The starting design is an 82-residue minibinder that lays its first strand alongside a strand of its target, a polyketide cyclase from Mycobacteriales.

Target sequence: MARAYASTVVNQNVDDVWNLVRTFDAVGRWIPGAKSCVTTTTGSPAQPIRRIILTDDTVVDETLVTLDDVRRVIRYQFTSSLPRGMRSFLGTAHVRPVTDGDRAFLEWISEFDCDATIETAIVRNIGTTLTKLIAAVAAEAEGLGTRDDR

Starting binder: MRSELTAMIKQPDGSVDTLKIIIEDSGEDDDPDIVEITIEINEFSKSGRRRRLYSKRVRMSLEEAERIRKEALELFLKAFGN

A model of the two together, with the target as the first chain:
């Protein structure tokens, strides 16, 4: 079982950051190498499913596992065959307030099972992806604070 | 009831085009088979700035709304992507 992790402080209040992170259908704007993402939300209770197509035509199907607005935690898993010997994948994002002002702590974790021979390379690749992902979220969230065009 | 579909396509210049389709109960109608379908097309700039390109809300039967949603998705993917 392998793990990749990234975190950052976002110069925006915790609720505005959480409103972005909790938006399951927005992830395609933040994942590097995503060219399209189609998300559907149906059922009662709602069970969102998203299909992400990467620039190399890899298809990643994900479903929402947890949406906890009290703790500001979102969790998702892959629902299709995983590339490169990966057998399982669980993604978690968590947004917490930073007590020294109107800021937020954003962390993102990927937990996965893969072949030991490729683990180091995959951990590095996913870690790079998470770093870019949180930077894209932060940039968009901080742009909300400067947008005033009524 | 509420059902949502969102599609996004990232363009070569880094902008993102999105289609959002919402099907939900009208609630206010005497006819329980009538739903409201909302179709939105937006563009997000590279920096995340959103621009509304199209928005329409129409009432129709659920069966018609689901057909329109499927067809609109197919057209969006063809027109904005490959």
């Amino acid at each position: 079982m392998a793990r990749a992790y990234a975190s950052t402080v976002v110069n925006q209040n915790v609720d505005d950051v959480w409103n972005l992170v909790r938006t399951f259908d927005a992830v395609g704007r933040w994942i590097p190498g995503a060219k399209s993402c189609v998300t559907t939300t149906t059922g009662s209770p709602a069970q969102p499913i998203r299909r992400i197509i990467l620039t190399d035509d890899t298809v990643v199907d994900e479903t929402l596992v947890t949406l906890d607005d009290v703790r500001r935690v979102i969790r998702y898993q892959f629902t299709s065959s995983l590339p490169r010997g990966m057998r399982s994948f669980l993604g978690t994002a968590h947004v917490r307030p930073v007590t020294d002002g109107d800021r937020a702590f954003l962390e993102w974790i990927s937990e996965f099972d893969c072949d030991a021979t490729i683990e180091t390379a995959i951990v590095r690749n996913i870690g790079t992806t998470l770093t870019k992902l949180i930077a894209a979220v932060a940039a968009e969230a901080e742009g909300l604070g400067t947008r005033d065009d009524r | 009831m509420r059902s949502e579909l969102t599609a996004m396509i990232k363009q070569p210049d880094g902008s993102v085009d999105t289609l959002k389709i919402i099907i939900e109960d009208s609630g206010e109608d005497d006819d329980p088979d009538i739903v409201e379908i909302t179709i939105e097309i937006n563009e997000f700039s590279k920096s995340g700035r959103r621009r509304r390109l199209y928005s329409k809300r129409v009432r129709m039967s659920l069966e018609e709304a689901e057909r329109i949603r499927k067809e609109a998705l197919e057209l969006f993917l063809k027109a904005f992507g490959n």

Nothing here is measured in a lab: the structures are predicted, and each effect is called from the modelled interface.

Binder residues Glu4, Thr6, Met8 and Lys10 pair through their backbones with the target's Thr41, Thr39, Cys37 and Lys35. Beside this pairing lies a target helix, where the binder's Thr6 meets Asp25 and its Val16 and Phe44 rest against Arg29. Each trial alters the template, meaning the best design so far. Swapped residues always belong to the binder, and the partners they contact belong to the target.

Trial 1 combines Ala7Asp and Leu73Met. Ala7, on the first strand, grazes Cys37 and Val38, while Leu73, on the binder's helix, rests against Val38. Following these swaps, predicted binding is greatly reduced. The variant has no reliable pose, so a penalty for putting charge beside the nonpolar Val38 is only a guess.

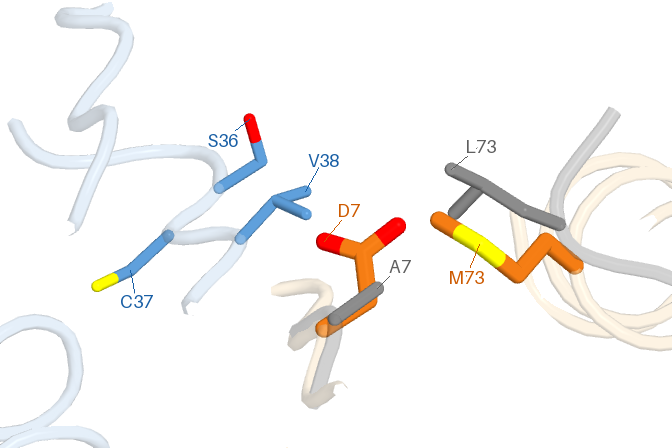
Ala7Asp and Leu73Met near target Ser36, Cys37 and Val38, with old side chains gray, new ones orange and target residues blue. In every panel, a dashed line is a polar contact in that particular model; a bond that most other predictions lack is treated as absent in the text.

Trial 2 changes the same two neighbours of target Val38 with Ala7Ser and Leu73Phe. Here is what the pair does: it sharply lowers predicted affinity. Again the binder cannot be placed with confidence, and neither swap can be blamed alone.

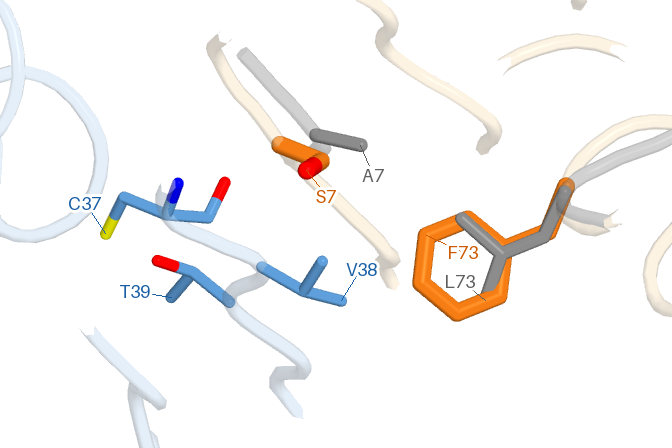
Ala7Ser and Leu73Phe laid onto the earlier pose, beside target Cys37, Val38 and Thr39.

Trial 3 makes Gly48Tyr on the fourth strand, where the glycine backbone hydrogen-bonds to Arg147. The swap leaves a much stronger predicted binder, which becomes the template. Tyr48 nestles against Arg29, Trp30, Ala136, Ala139 and Glu140, probably covering a helical surface that glycine leaves bare. The binder's Lys20 also gains a salt bridge to Asp25.

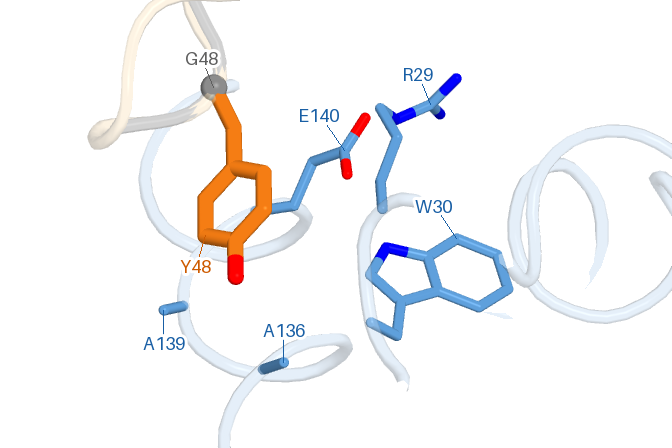
Gly48Tyr with target Arg29, Trp30, Ala136, Ala139 and Glu140.

Trial 4 makes Lys20Asn, replacing the second-strand lysine that pairs with Asp25. For the modelled complex, this is an affinity-reducing change. Asn20 keeps no lasting contact, which suggests that the reach and positive charge of lysine both serve here.

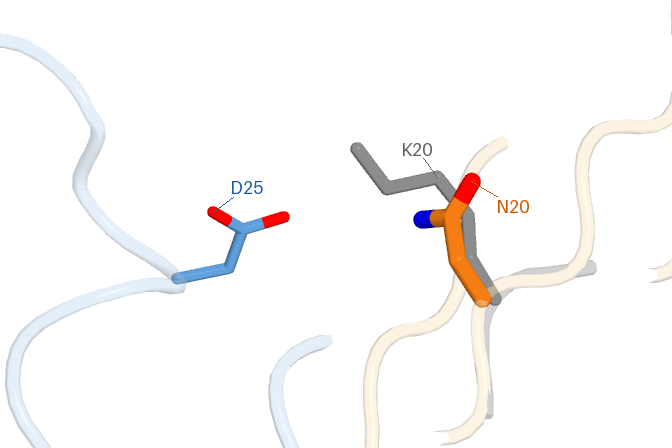
Lys20Asn with target Asp25.

Trial 5 pairs Met8Ser with Tyr48Arg. Met8 lies against Ala26, Gly28, Arg29 and Cys37, and Tyr48 covers the patch around Trp30. Once these swaps are made, the predicted interaction is badly undermined. Ser8 retains only its backbone pairing. Arg48 bonds to the Arg29 backbone and still meets Ala136 and Glu140, but loses Trp30 and Ala139. The bonds from binder Thr6 and Lys20 to Asp25 also go, so the damage is probably spread over several sites.

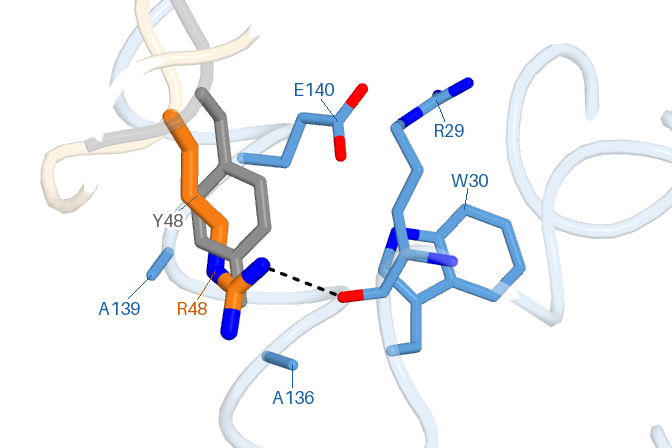
Tyr48Arg with target Arg29, Trp30, Ala136, Ala139 and Glu140.

Trial 6 combines Met8Asn and Lys10Arg. Met8 sits as before, while Lys10 bonds to the Ile31 backbone and leans on Lys35. Following the two swaps, predicted binding is enhanced, and both enter the template. Asn8 hydrogen-bonds to the Gly28 backbone. Arg10 bonds to the backbones of Gly28, Arg29, Ile31, Pro32 and Ala34, and rests on Pro32 and Lys35. Backbone carbonyls are often exposed where a helix gives way to a loop, which may explain the fit of these donors.

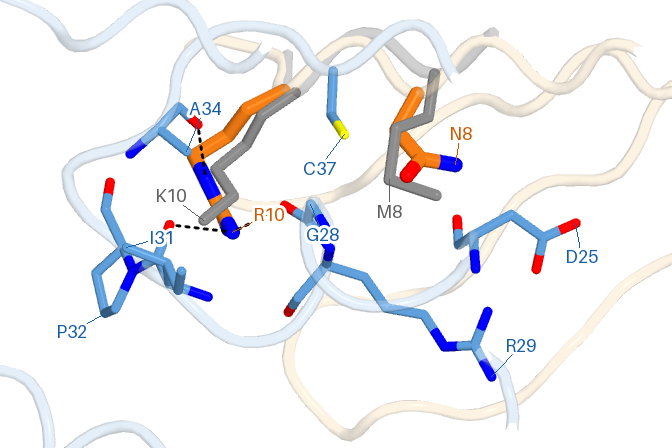
Met8Asn and Lys10Arg with target Gly28, Arg29, Ile31, Pro32 and Ala34.

Trial 7 makes Ser3Glu and Ala7Val on the first strand. Ser3 only brushes Thr41, as Ala7 does Cys37 and Val38. Here is their effect: predicted affinity rises, and both are carried forward. Glu3 lies against Thr42 and Val7 against Val38. Elsewhere, binder Asn8 gains packing with Cys37 and Phe44 with Glu140, while Leu5 loosens from Thr40. Valine suits both a strand and a nonpolar neighbour, though its share of the gain is not isolated.

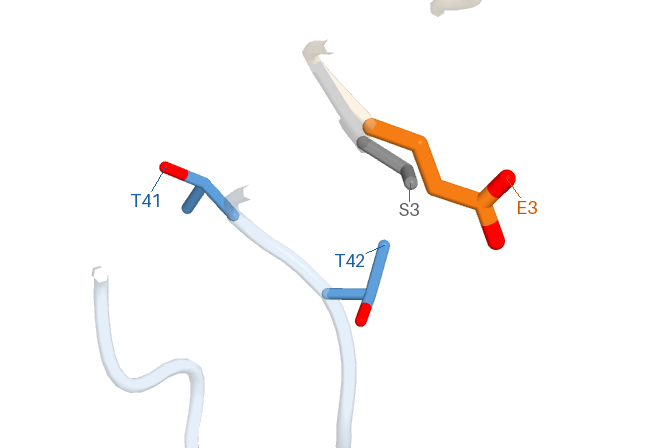
Ser3Glu with target Thr41 and Thr42.

Trial 8 combines Tyr48Ser and Arg50Tyr. Tyr48 covers Trp30, Ala136, Ala139 and Glu140, and Arg50 forms a salt bridge with Asp149 while sitting near the like-charged Arg147. The swaps leave a weaker predicted binder. Ser48 reaches only Ala139 and Glu140, and Tyr50 just skims Arg147. The lost ring, the lost salt bridge or both could be responsible.

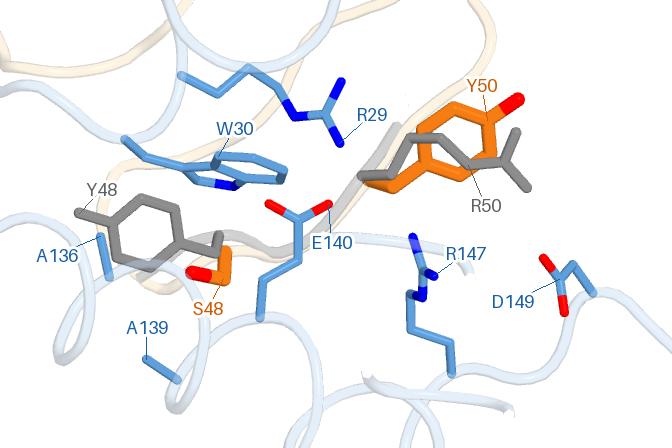
Tyr48Ser and Arg50Tyr with target Trp30, Ala136, Ala139, Glu140, Arg147 and Asp149.

Trial 9 makes Thr6Ser and Phe44Asn. Thr6 hydrogen-bonds to Asp25, and Phe44, on the third strand, lies against Arg29 and Glu140. In the modelled complex, this is a strongly affinity-reducing change. Ser6 keeps the threonine's contacts, but Asn44 loses hold of the target, and binder Tyr48 parts from Trp30, Ala136 and Ala139. This suggests that Phe44 also helps seat the tyrosine.

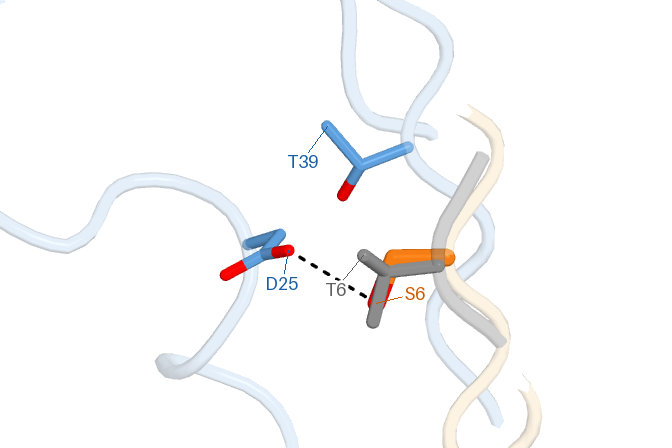
Thr6Ser with target Asp25 and Thr39.

Trial 10 makes Glu4Ile, at a residue that pairs with Thr41 and holds a negative charge near Asp25. Once it is made, the predicted interaction stays about as in the template, and the swap is not kept. Ile4 retains the backbone bond and adds packing against Thr41. The charge repulsion it removes apparently costs little.

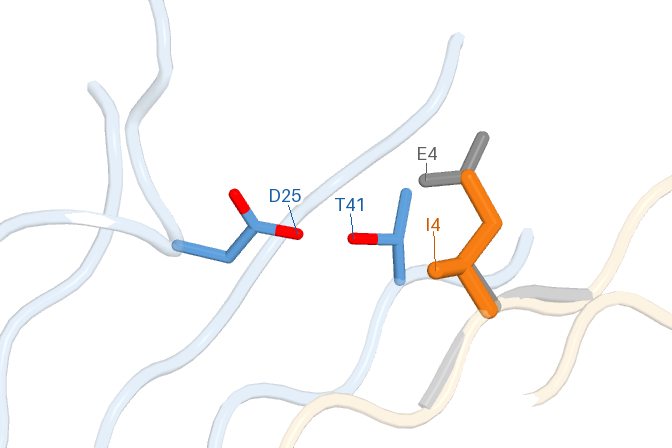
Glu4Ile with target Asp25 and Thr41.

Trial 11 combines Arg10Ile and Val16Phe. In this template Arg10 bonds to the backbones of Gly28, Ile31, Pro32 and Ala34, and Val16, on the second strand, touches Arg29. Following the swaps, predicted binding falls steeply. Ile10 lies against Gly28, Arg29 and Ala34 through Ser36, and Phe16 still meets Arg29. The arginine's side-chain bonds vanish, as does the bond from binder Asn8 to Gly28, and nonpolar contact seems a poor substitute.

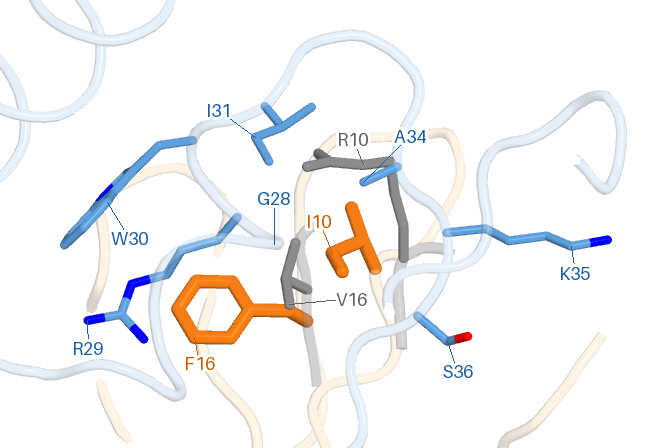
Arg10Ile and Val16Phe with target Gly28, Arg29, Ile31, Ala34, Lys35 and Ser36.

Trial 12 makes Arg49Lys at a fourth-strand residue that only grazes Arg147 and Asp148. Here is what it does: it keeps predicted affinity about level, and the template stands. Lys49 has no stable partner, consistent with a position on the fringe of the interface.

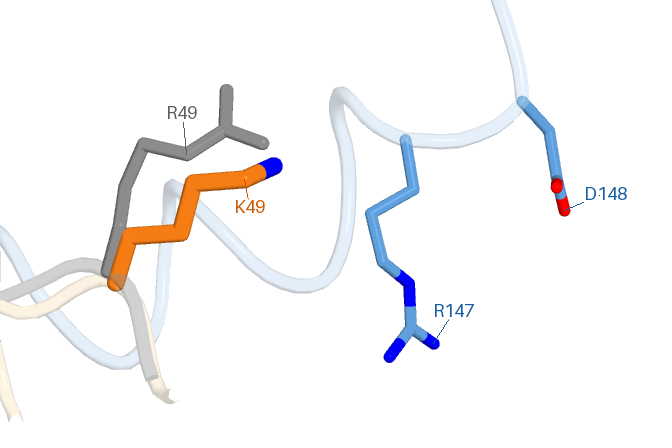
Arg49Lys with target Arg147 and Asp148.

Trial 13 pairs Arg10Phe with Arg50Tyr, replacing the arginines that engage the loop around Pro32 and the charge of Asp149. These swaps leave a much weaker predicted binder. Phe10 spreads over Gly28, Arg29 and Ala34 through Cys37, but its ring donates no hydrogen bonds, and Tyr50 makes no lasting contact. The bonds from binder Thr6 to Asp25 and Asn8 to Gly28 also disappear, so lost polar contacts are the likely cause.

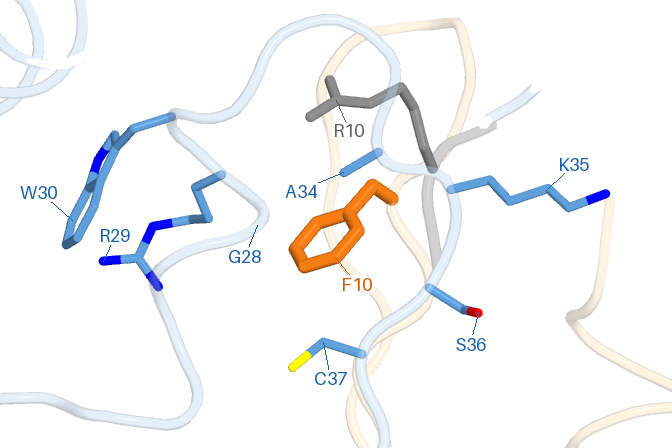
Arg10Phe with target Gly28, Arg29 and Ala34 through Cys37.

Trial 14 makes Asn8Asp and Arg49Lys. Asn8 bonds to Gly28 and rests on it and Cys37, while Arg49 skims Arg147 and Asp148. For the modelled complex, the change is roughly affinity-neutral, and it is not adopted. Asp8 keeps Cys37 but loses Gly28, Lys49 brushes Gly143 and Thr146, and binder Phe44 leaves Glu140. The asparagine's bond to Gly28 thus looks dispensable.

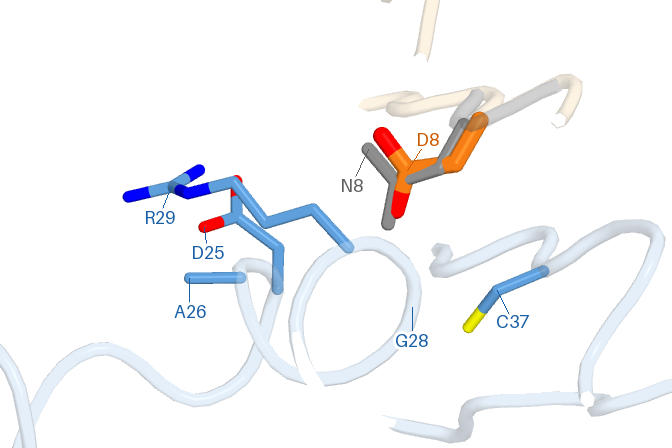
Asn8Asp with target Asp25, Gly28, Arg29 and Cys37.

Trial 15 combines Leu5Gly and Arg10Phe. Leu5 lightly touches Val38, Thr39 and Thr40, and Arg10 holds the loop backbone. Once both swaps are made, the predicted interaction is severely weakened. Phe10 again trades hydrogen bonds for packing, Gly5 grazes Thr39 and Thr40, and binder Asn8 and Tyr48 lose some contact. Flexible glycine may also loosen the pairing strand.

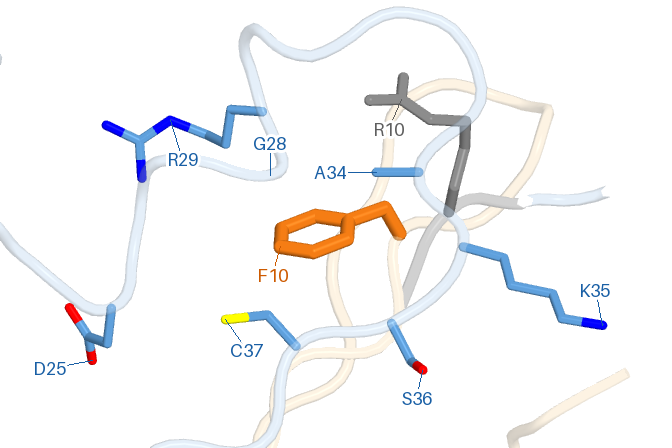
Arg10Phe with target Asp25, Gly28, Arg29 and Ala34 through Cys37.

Trial 16 makes Arg49Ile, at the arginine lying loosely by Arg147 and Asp148. Following the swap, predicted binding is essentially unaltered, and the template stays. Ile49 only brushes Thr146, while binder Glu4 gains packing with Thr41. Positive charge appears unnecessary at position 49.

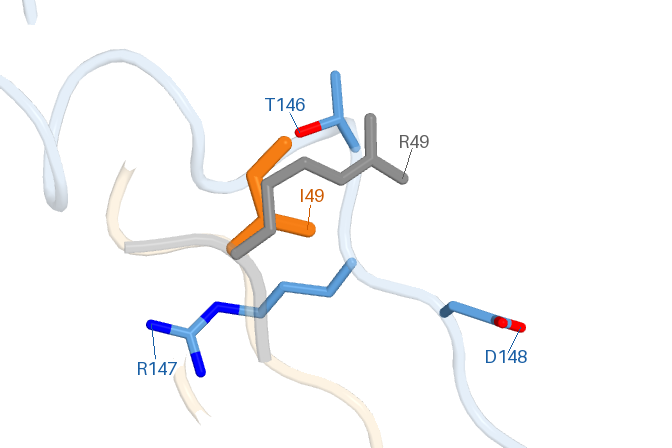
Arg49Ile with target Thr146, Arg147 and Asp148.

Trial 17 combines Arg2Leu and Arg10Trp. Arg2 scarcely reaches Thr41, whereas Arg10 bonds along the loop. Here is the result: the pair lowers predicted affinity. Leu2 remains marginal. Trp10 bonds to the Gly28 backbone and lies against Arg29, Ala34 and Lys35, while binder Asn8 loses its own bond to Gly28. The indole NH probably replaces only part of what arginine donates.

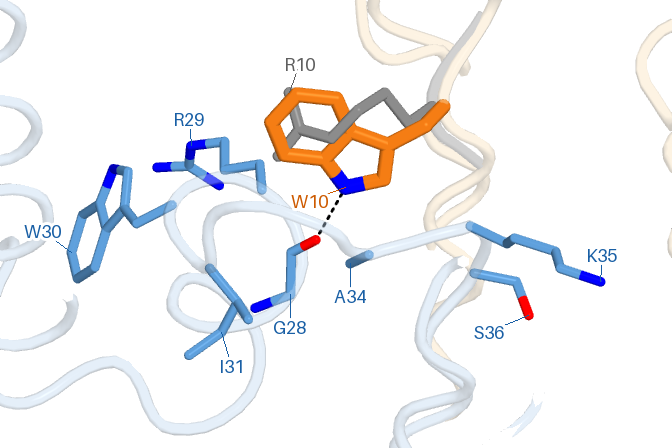
Arg10Trp with target Gly28, Arg29, Ile31, Ala34 and Lys35.

Trial 18 makes Phe44Tyr and Arg69Glu. Phe44 meets Arg29 and Glu140, and Arg69, on the binder's helix, has no regular target partner. The swaps leave an about equally good predicted binder and are not kept. Tyr44 holds Arg29 but not Glu140, and Glu69 stays unengaged. An aromatic ring against Arg29 seems to be enough.

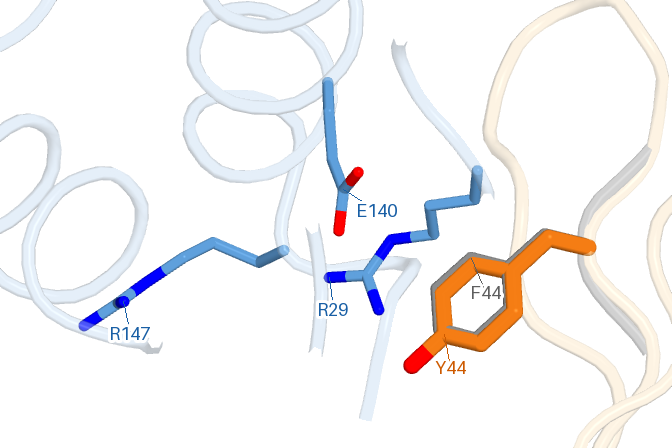
Phe44Tyr with target Arg29, Glu140 and Arg147.

Trial 19 pairs Leu5Ser with Val16Tyr. Leu5 skims Val38 through Thr40, and Val16 rests on Arg29. For the modelled complex, this is a sharply affinity-reducing change. Ser5 grazes Thr39 and Thr40, and Tyr16 keeps Arg29 and adds a bond to its backbone. Binder Tyr48 and Leu77 gain Arg29 and Val38 respectively, while the Asn8 side chain shifts from Gly28 and Cys37 to the Asp25 backbone. These contacts do not readily explain so large a loss.

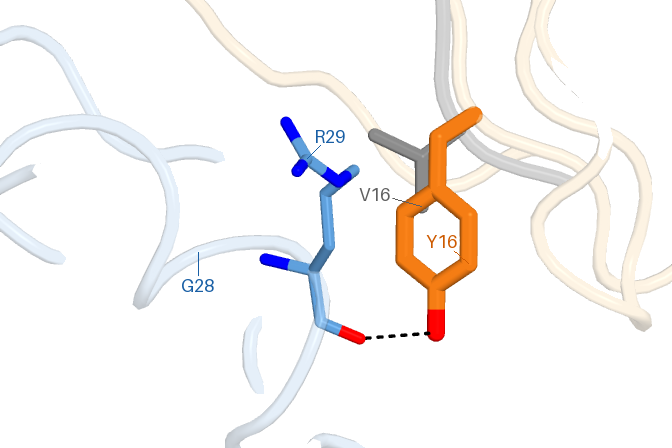
Val16Tyr with target Gly28 and Arg29.

The best design overall is the template from trial 7, carrying Ser3Glu, Ala7Val, Met8Asn, Lys10Arg and Gly48Tyr. Its interface is modelled with confidence, and it is predicted to bind far better than the start.

Final binder: MREELTVNIRQPDGSVDTLKIIIEDSGEDDDPDIVEITIEINEFSKSYRRRRLYSKRVRMSLEEAERIRKEALELFLKAFGN

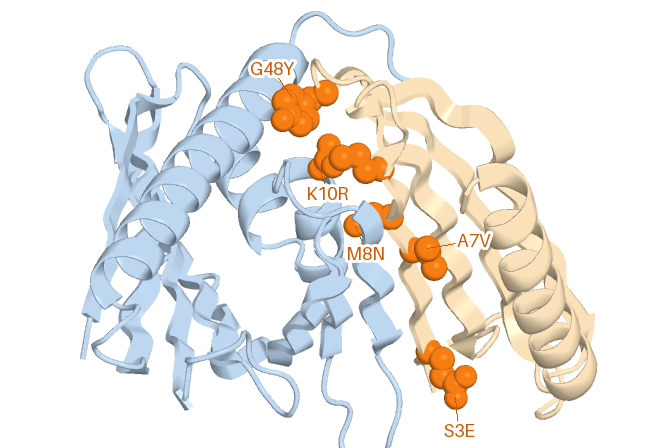
The final complex, with the target pale blue, the binder pale orange and side chains that differ from the start as orange spheres.

Against this target, the predictions favor a binder strand whose positions 4, 6, 8 and 10 pair with the backbone from target Thr41 to Lys35, with anchoring side chains around it. Position 48 does best with tyrosine over target Trp30, Ala136, Ala139 and Glu140, the clearest gain from a single swap. Position 10 does best with arginine donating hydrogen bonds to the backbone between target Gly28 and Ala34. The predictions also favor Lys20 opposite target Asp25 and an aromatic ring at 44 against target Arg29. Glu3, Val7 and Arg50 are worth keeping, though each is supported only by paired swaps. Positions 4 and 49 tolerate the changes tried, and position 8 appears to accept asparagine or aspartate.

The predictions disfavor nonpolar or aromatic replacements for Arg10, serine or arginine at 48, and asparagine at 20 or 44. They also warn against shrinking Leu5, enlarging Val16, or putting a polar residue at 7 while replacing Leu73. Apart from Lys20Asn, all these warnings come from paired swaps, so the blame on any one position remains an inference.